How Side Chains Shape a Modelled Minibinder Interface on a Mycobacterial Thioesterase Domain

The target is the acyl-CoA thioesterase 2 C-terminal domain-containing protein from an unclassified Mycobacterium. The binder is a minibinder of 65 residues. Structures and outcomes alike are computed, not measured: each verdict of better or worse comes from scoring the interface of a predicted structure.

Target sequence: MPHTARAVPPDAFDIRFYDERVDGVFTRRLWFRSLYALPDDPIVHECVLSFISDLYFFEPIVAQHGFRGNDRRIRFATTDHAMWFHHIPRTDEWLVLESSSPVAGGGRGLVTGEIRTLDGRAVATVVQEVAVRMAPAPSR

Starting binder sequence: MKEKKKYKFKFGDEEYEFELTEEQAELVLNAFSYLEKKKGIHMSRKHKEFLSKLVKAIEDDIEEE

The predicted pose of the binder on its target:
Amino acid sequence: MPHTARAVPPDAFDIRFYDERVDGVFTRRLWFRSLYALPDDPIVHECVLSFISDLYFFEPIVAQHGFRGNDRRIRFATTDHAMWFHHIPRTDEWLVLESSSPVAGGGRGLVTGEIRTLDGRAVATVVQEVAVRMAPAPSR
Amino acid sequence: MKEKKKYKFKFGDEEYEFELTEEQAELVLNAFSYLEKKKGIHMSRKHKEFLSKLVKAIEDDIEEE
């Protein structure tokens, strides 16, 4: 049987959501930090950052384009997840991932986001393409 | 209070030593496993090699018990 390992260990992160709509654009701000002090190695922090940034990242697609997250006919699968690290991240300090969905259609959605420190320093850019799969009804 | 274990490995010309609690080691294992298995996510060769050695050191310690 495939393991049922959780995407996030229950007590590993403090994660907070702040969602808003500005000028018709749904924006999610995900505030997070690791609750465990991690070693001072950039690669470890980049690994953890890549891991956490894939979580909850599709939600702007749902909110921006009229999908309902609990619609059992709609399934999401990450097809591409790309990150560019601009500065060495510290995942045991507060970071904010601000994300939005600029486009969806043809069975796909795109989410773009930027990760920043509390004082606004850009840490990473994240772009993800998601396959949006639906049963063949209803349309509209 | 919580026991930390030492994990050692070589990467390039340097030897690395990580002191991790069981929970910290589990986080590293879970993150790496997630990224390695998730379609559409690819780690750079440097990240993959480094983390694979750290993960192997953790896994080898579990086998020792």

The site centers on a target helix whose exposed face mixes nonpolar residues (I43, V44, C47, V48, F51) with acidic ones (E46, D54). Around it lie the target loop Y36 to P39, then D41, F13 and a strand edge near H81. In the starting model, the binder's second strand places F18 and L20 against target P39. Its first helix runs over the site with Q24, L27, A31, Y34 and L35. The following loop brings K38 to target D54 and I41 to D54 and H81, and the second helix adds K46, H47, F50 and L51 around target I43.

Each round introduces one or two mutations into the reference, meaning the best design so far. A mutation is carried forward only if the new design outranks that reference.

1. Round 1 combines E23L and Q24W, E to L at position 23 and Q to W at position 24, on the first helix. The double mutant is expected to be a weaker binder, so the reference stays. In the reference, E23 lies against target Y36, and Q24 hydrogen-bonds to the backbone of target A37. The mutant's side chains cannot be placed reliably, so the model offers no clear reason, and the two changes cannot be judged apart.

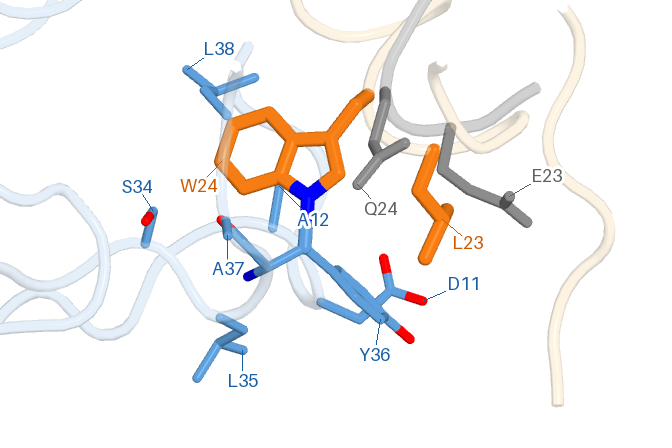
Close-up of E23L and Q24W near target residues Y36, A37 and L38, with the old side chains in gray, the new ones in orange and the target's residues in blue. Here and below, any dashes link polar atoms that lie close in one sampled model; the discussion ignores those that don't recur across predictions.

2. Round 2 tests L to F at position 35, at the middle of the interface on the first helix. The mutation is predicted to destabilize the complex, and L35 is kept. That leucine nestles against target C47, S50 and F51. No trustworthy contacts are available for F35; perhaps the larger aromatic ring fits this spot less well.

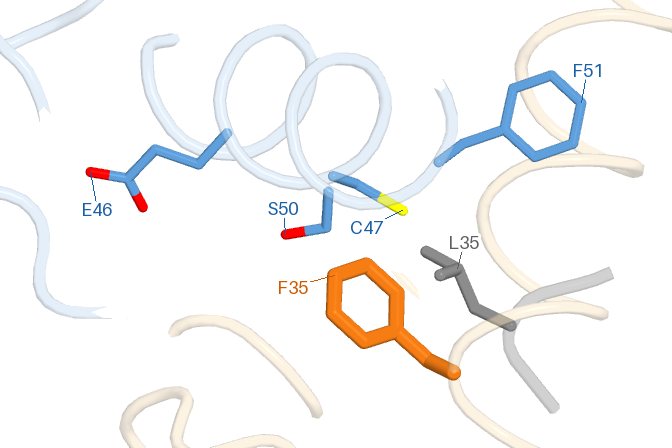
Close-up of L35F beside target residues C47, S50 and F51.

3. Round 3 returns to position 24 alone, with Q to V. The modelled interaction gets much stronger, and V24 enters the reference. The hydrogen bond to the backbone of target A37 disappears, but valine now rests against target Y36 and L38. Nearby, L27 gains contact with target A12 and Y36, and F32 with V44. A compact nonpolar side chain probably suits this largely nonpolar patch better than a polar one.

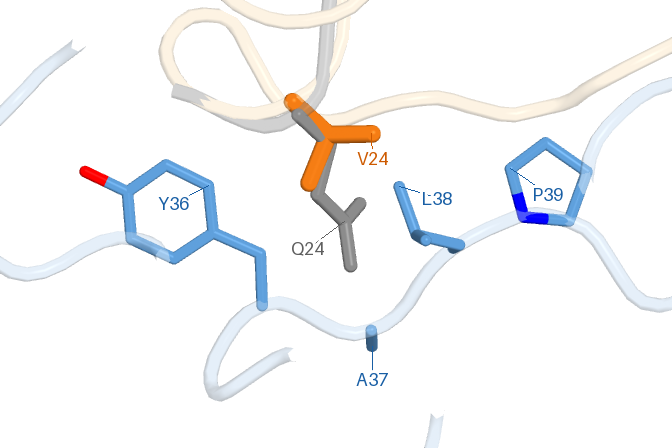
Close-up of Q24V beside target residues Y36, A37, L38 and P39.

4. Round 4 places a charge in the loop: I to R at position 41. By the score the mutant is far inferior, so I41 remains. This happens even though R41 forms a salt bridge with target D80 and its backbone hydrogen-bonds to T79 and H81. I41 had been touching target D54 and H81. Elsewhere F32 loses its contacts with V44, C47 and V48, and that lost nonpolar contact may outweigh the new polar ones.

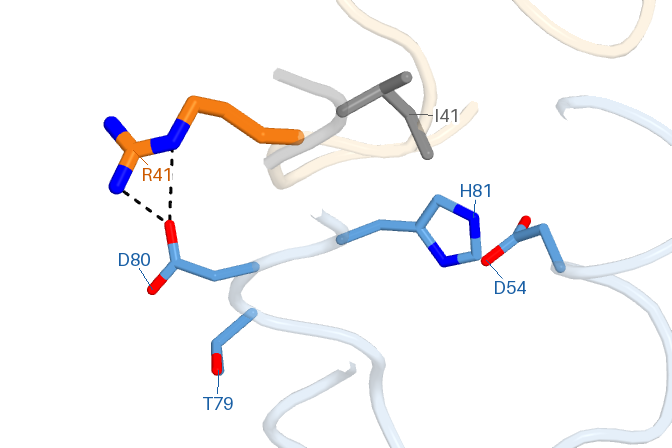
Close-up of I41R beside target residues D54, T79, D80 and H81.

5. Round 5 pairs H47I with L51A on the second helix. Together they are expected to reduce affinity strongly, and neither is kept. H47 had hydrogen-bonded to target E46; I47 still touches E46 and F85 but cannot make that bond with its side chain. At position 51, the shorter alanine hardly reaches target C47, which leucine had covered. Both losses could contribute, and nothing here separates them.

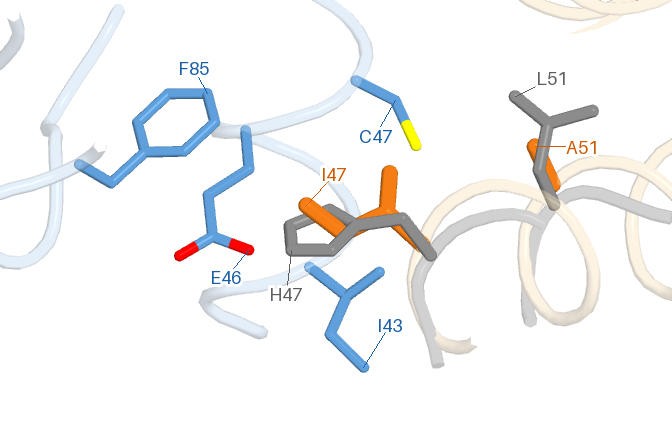
Close-up of H47I and L51A beside target residues I43, E46, C47 and F85.

6. Round 6 trims a large side chain, F to V at position 50 on the second helix. The modelled interaction gets weaker, and the reference is unchanged. F50 spans target D41, I43 and V44, whereas V50 keeps only I43. Small gains by L27 and L51 do not rescue the score. The likely reason is size: valine covers less of the target's surface.

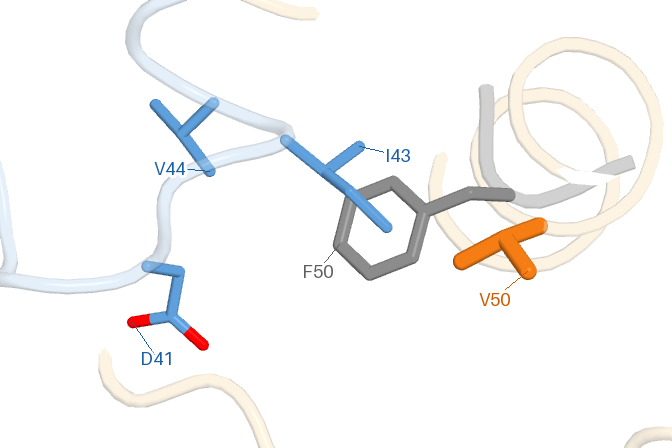
Close-up of F50V beside target residues D41, I43 and V44.

7. Round 7 exchanges one aromatic residue for another, Y to W at position 34 on the first helix. It is predicted to destabilize the complex markedly, so Y34 stays. The tyrosine hydrogen-bonds to target R6 and D54 while lying against F51. W34 has no dependable placement, but it lacks tyrosine's hydroxyl group, which may matter between such polar neighbors.

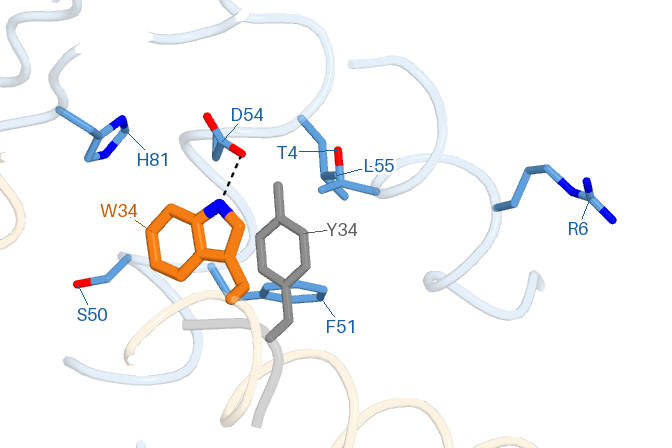
Close-up of Y34W beside target residues R6, F51 and D54.

8. Round 8 joins F18R, on the second strand, with K46E, on the second helix. The pair is expected to be a much weaker binder, and both are dropped. F18 sits against target P39, D41 and V44, and K46 against I43. Neither new side chain is modelled with confidence. Arginine's charge may be a poor replacement for phenylalanine beside P39 and V44, but the share owed to K46E is unknown.

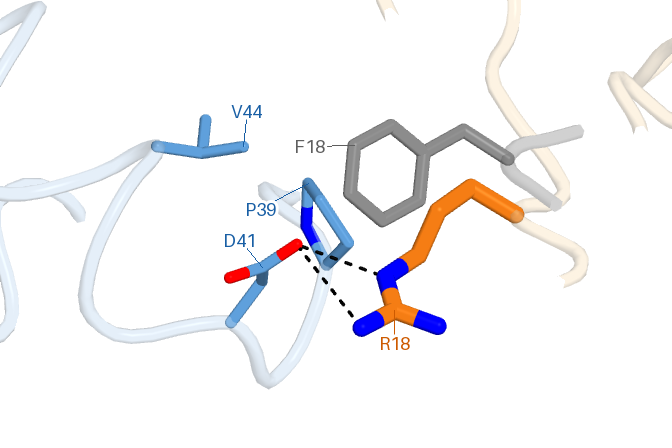
Close-up of F18R beside target residues P39, D41 and V44.

9. Round 9 revisits position 34 with Y to R. By the score this version is far inferior to the reference, which still holds Y34. As before, the tyrosine contacts target R6, F51 and D54, and the replacement's own contacts cannot be read. Arginine could in principle attract D54, yet it has no aromatic ring to set against F51, a plausible part of the loss.

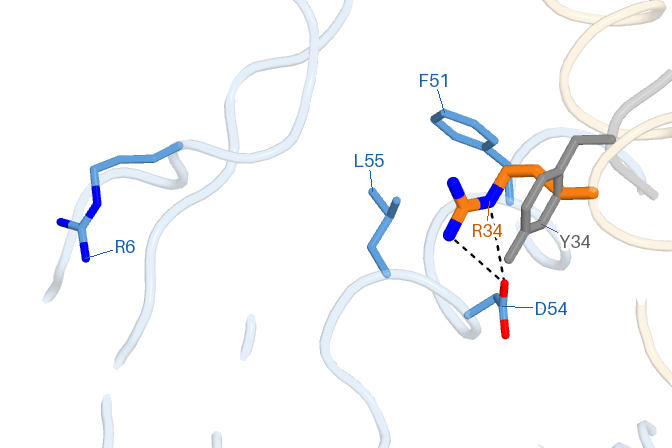
Close-up of Y34R beside target residues R6, F51, D54 and L55.

10. Round 10 enlarges a small side chain, A to I at position 31 on the first helix. The mutation is expected to enhance affinity, and I31 joins V24 in the reference. Alanine reached only target F51; isoleucine touches both F13 and F51. The extra nonpolar bulk probably fills space between the binder and these two aromatic residues. Y34 also exchanges its contact with target R6 for one with T4.

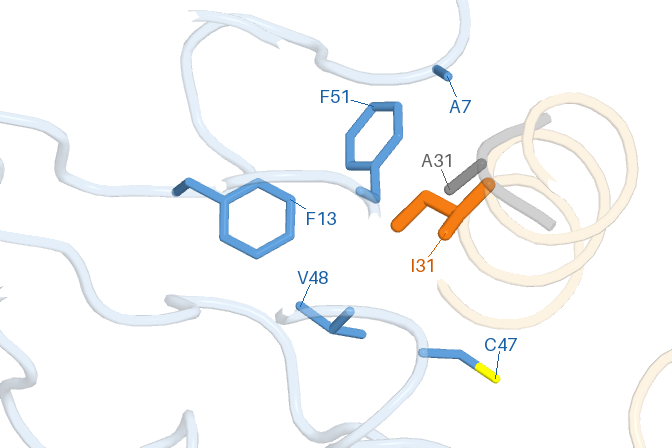
Close-up of A31I beside target residues F13, C47 and F51.

11. Round 11 brings in two aromatic residues, I41W in the loop and H47F on the second helix. The modelled interaction gets much weaker, leaving the reference as it was. W41 keeps target H81 but trades D54 for S50. F47 still rests on I43 and E46, without the hydrogen bond H47 makes to E46. The whole binder also shifts, and F18 loses P39. That broad change prevents blame from settling on either mutation.

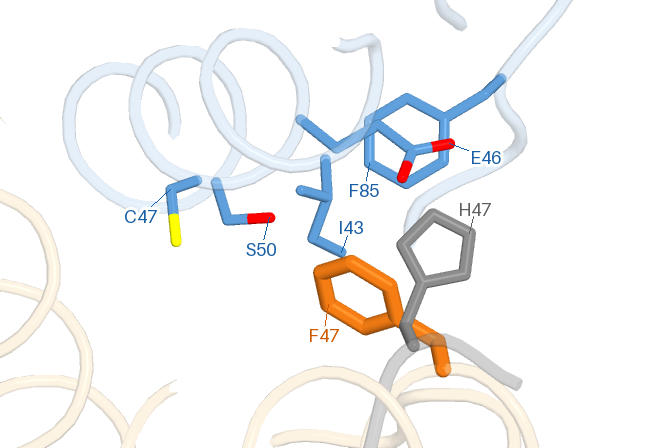
Close-up of H47F beside target residues I43, E46 and C47.

12. Round 12 changes F to Q at position 32 on the first helix and H to Y at position 47 on the second. The combination is predicted to destabilize the complex strongly, and neither change survives. F32 covers target V44 and C47, while H47 contacts I43 and E46. Neither replacement has a reliable position. Polar glutamine may serve poorly against V44 and C47, though H47Y could be equally responsible.

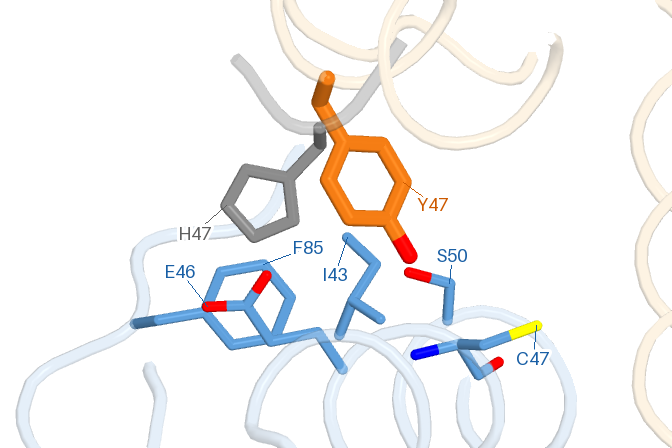
Close-up of H47Y beside target residues I43, E46 and C47.

13. Round 13 tests I to E at position 31, where isoleucine now sits. This mutant is expected to be a far weaker binder, so I31 is retained. Isoleucine lies against target F13 and F51. The contacts of E31 are not resolved with confidence, but a negative charge facing two nonpolar aromatic residues is a likely handicap.

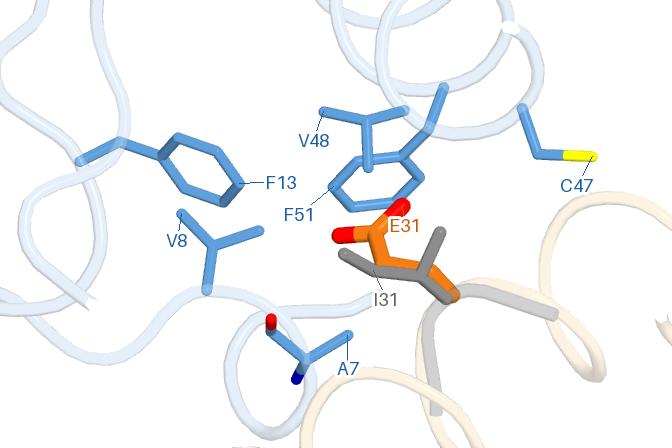
Close-up of I31E, laid onto the earlier design's pose, beside target residues F13, C47 and F51.

14. Round 14 changes M to F at position 43, in the loop before the second helix. By the score it falls far below the reference, and M43 stays. Locally the contact grows: M43 only grazes target C47, while F43 lies against C47 and S50. Yet F32 loses both V44 and C47. The contacts do not fully explain so large a drop.

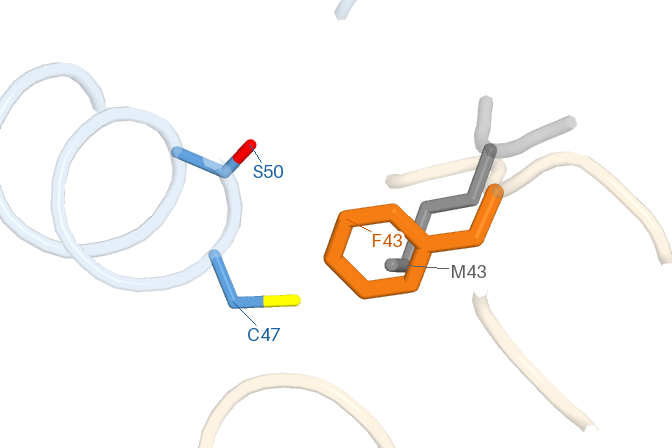
Close-up of M43F beside target residues C47 and S50.

15. Round 15 isolates position 47, with H to P. The change is expected to reduce affinity greatly, and H47 is kept. Histidine contacts target I43 and E46 and hydrogen-bonds to E46; proline leaves only a faint touch on I43. F32 also loses V44 and C47. Losing the polar link to E46 is a reasonable part of the explanation.

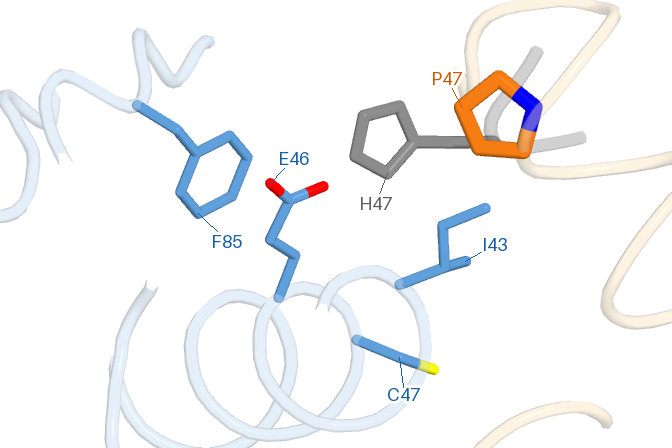
Close-up of H47P beside target residues I43, E46 and C47.

16. Round 16 combines Y16R, on the second strand, with N30T, on the first helix. The modelled interaction gets stronger, and both mutations enter the reference. Y16 scarcely met target D41, whereas R16 forms a salt bridge with it, a pairing of opposite charges. At position 30, contact moves from target A7 to V8. The salt bridge is the more obvious gain, but the two effects are not separated.

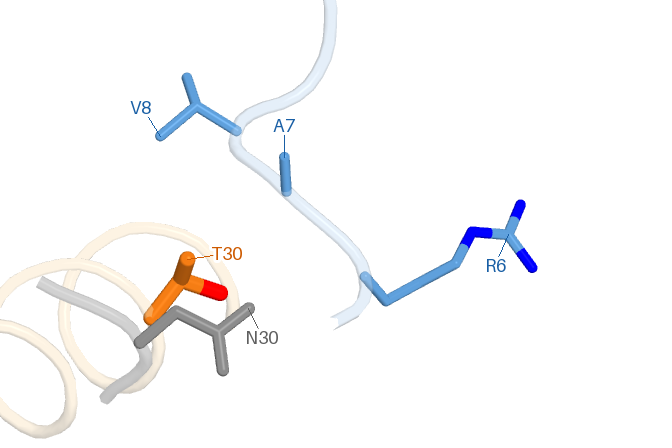
Close-up of N30T beside target residues R6, A7 and V8.

The overall best design is the one from round 16, carrying Y16R, Q24V, N30T and A31I. It is predicted to bind far more strongly than the starting design, though whether it truly binds remains unknown.

Final binder sequence: MKEKKKYKFKFGDEEREFELTEEVAELVLTIFSYLEKKKGIHMSRKHKEFLSKLVKAIEDDIEEE

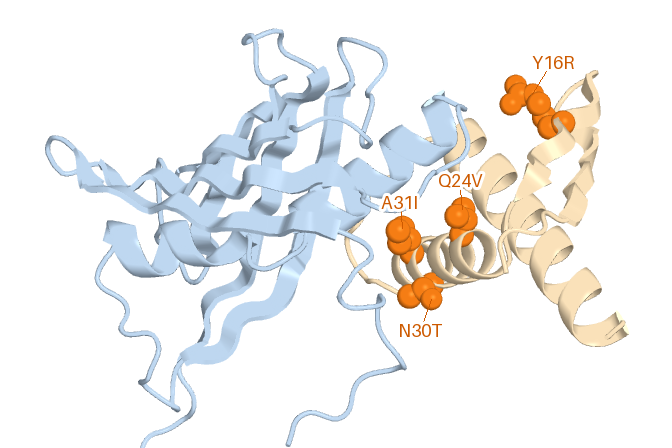
The whole final complex, with the target in pale blue, the binder in pale orange and the side chains that differ from the start as orange spheres.

What does this target want from a binder? The predictions favor a nonpolar first helix: a compact valine at position 24 against Y36, A37 and L38, isoleucine at 31 between F13 and F51, and leucine at 35 over C47, S50 and F51. Negative charge at 31 is best avoided, as is phenylalanine at 35. Position 34 favors tyrosine, which combines a ring against F51 with a hydrogen bond to D54; both tryptophan and arginine score much worse.

On the second helix, phenylalanine at 50 covers D41, I43 and V44 better than valine does. Histidine at 47 pairs with E46, and proline there scores far worse; isoleucine, phenylalanine and tyrosine also appear only in losing designs, but always beside a second mutation. In the loop, isoleucine at 41 is preferred to arginine, and methionine at 43 to phenylalanine.

Some lessons stay tentative. Arginine at 16 plausibly answers D41, but it arrived together with threonine at 30. Aromatic residues at 18 and 32 look valuable, yet their replacements were tested only in pairs. More broadly, a new contact is no guarantee: arginine at 41 and phenylalanine at 43 both gain contacts and still lose by the score. The predictions favor nonpolar side chains over the nonpolar patches, with polar or charged ones kept for partners such as D41, E46 and D54.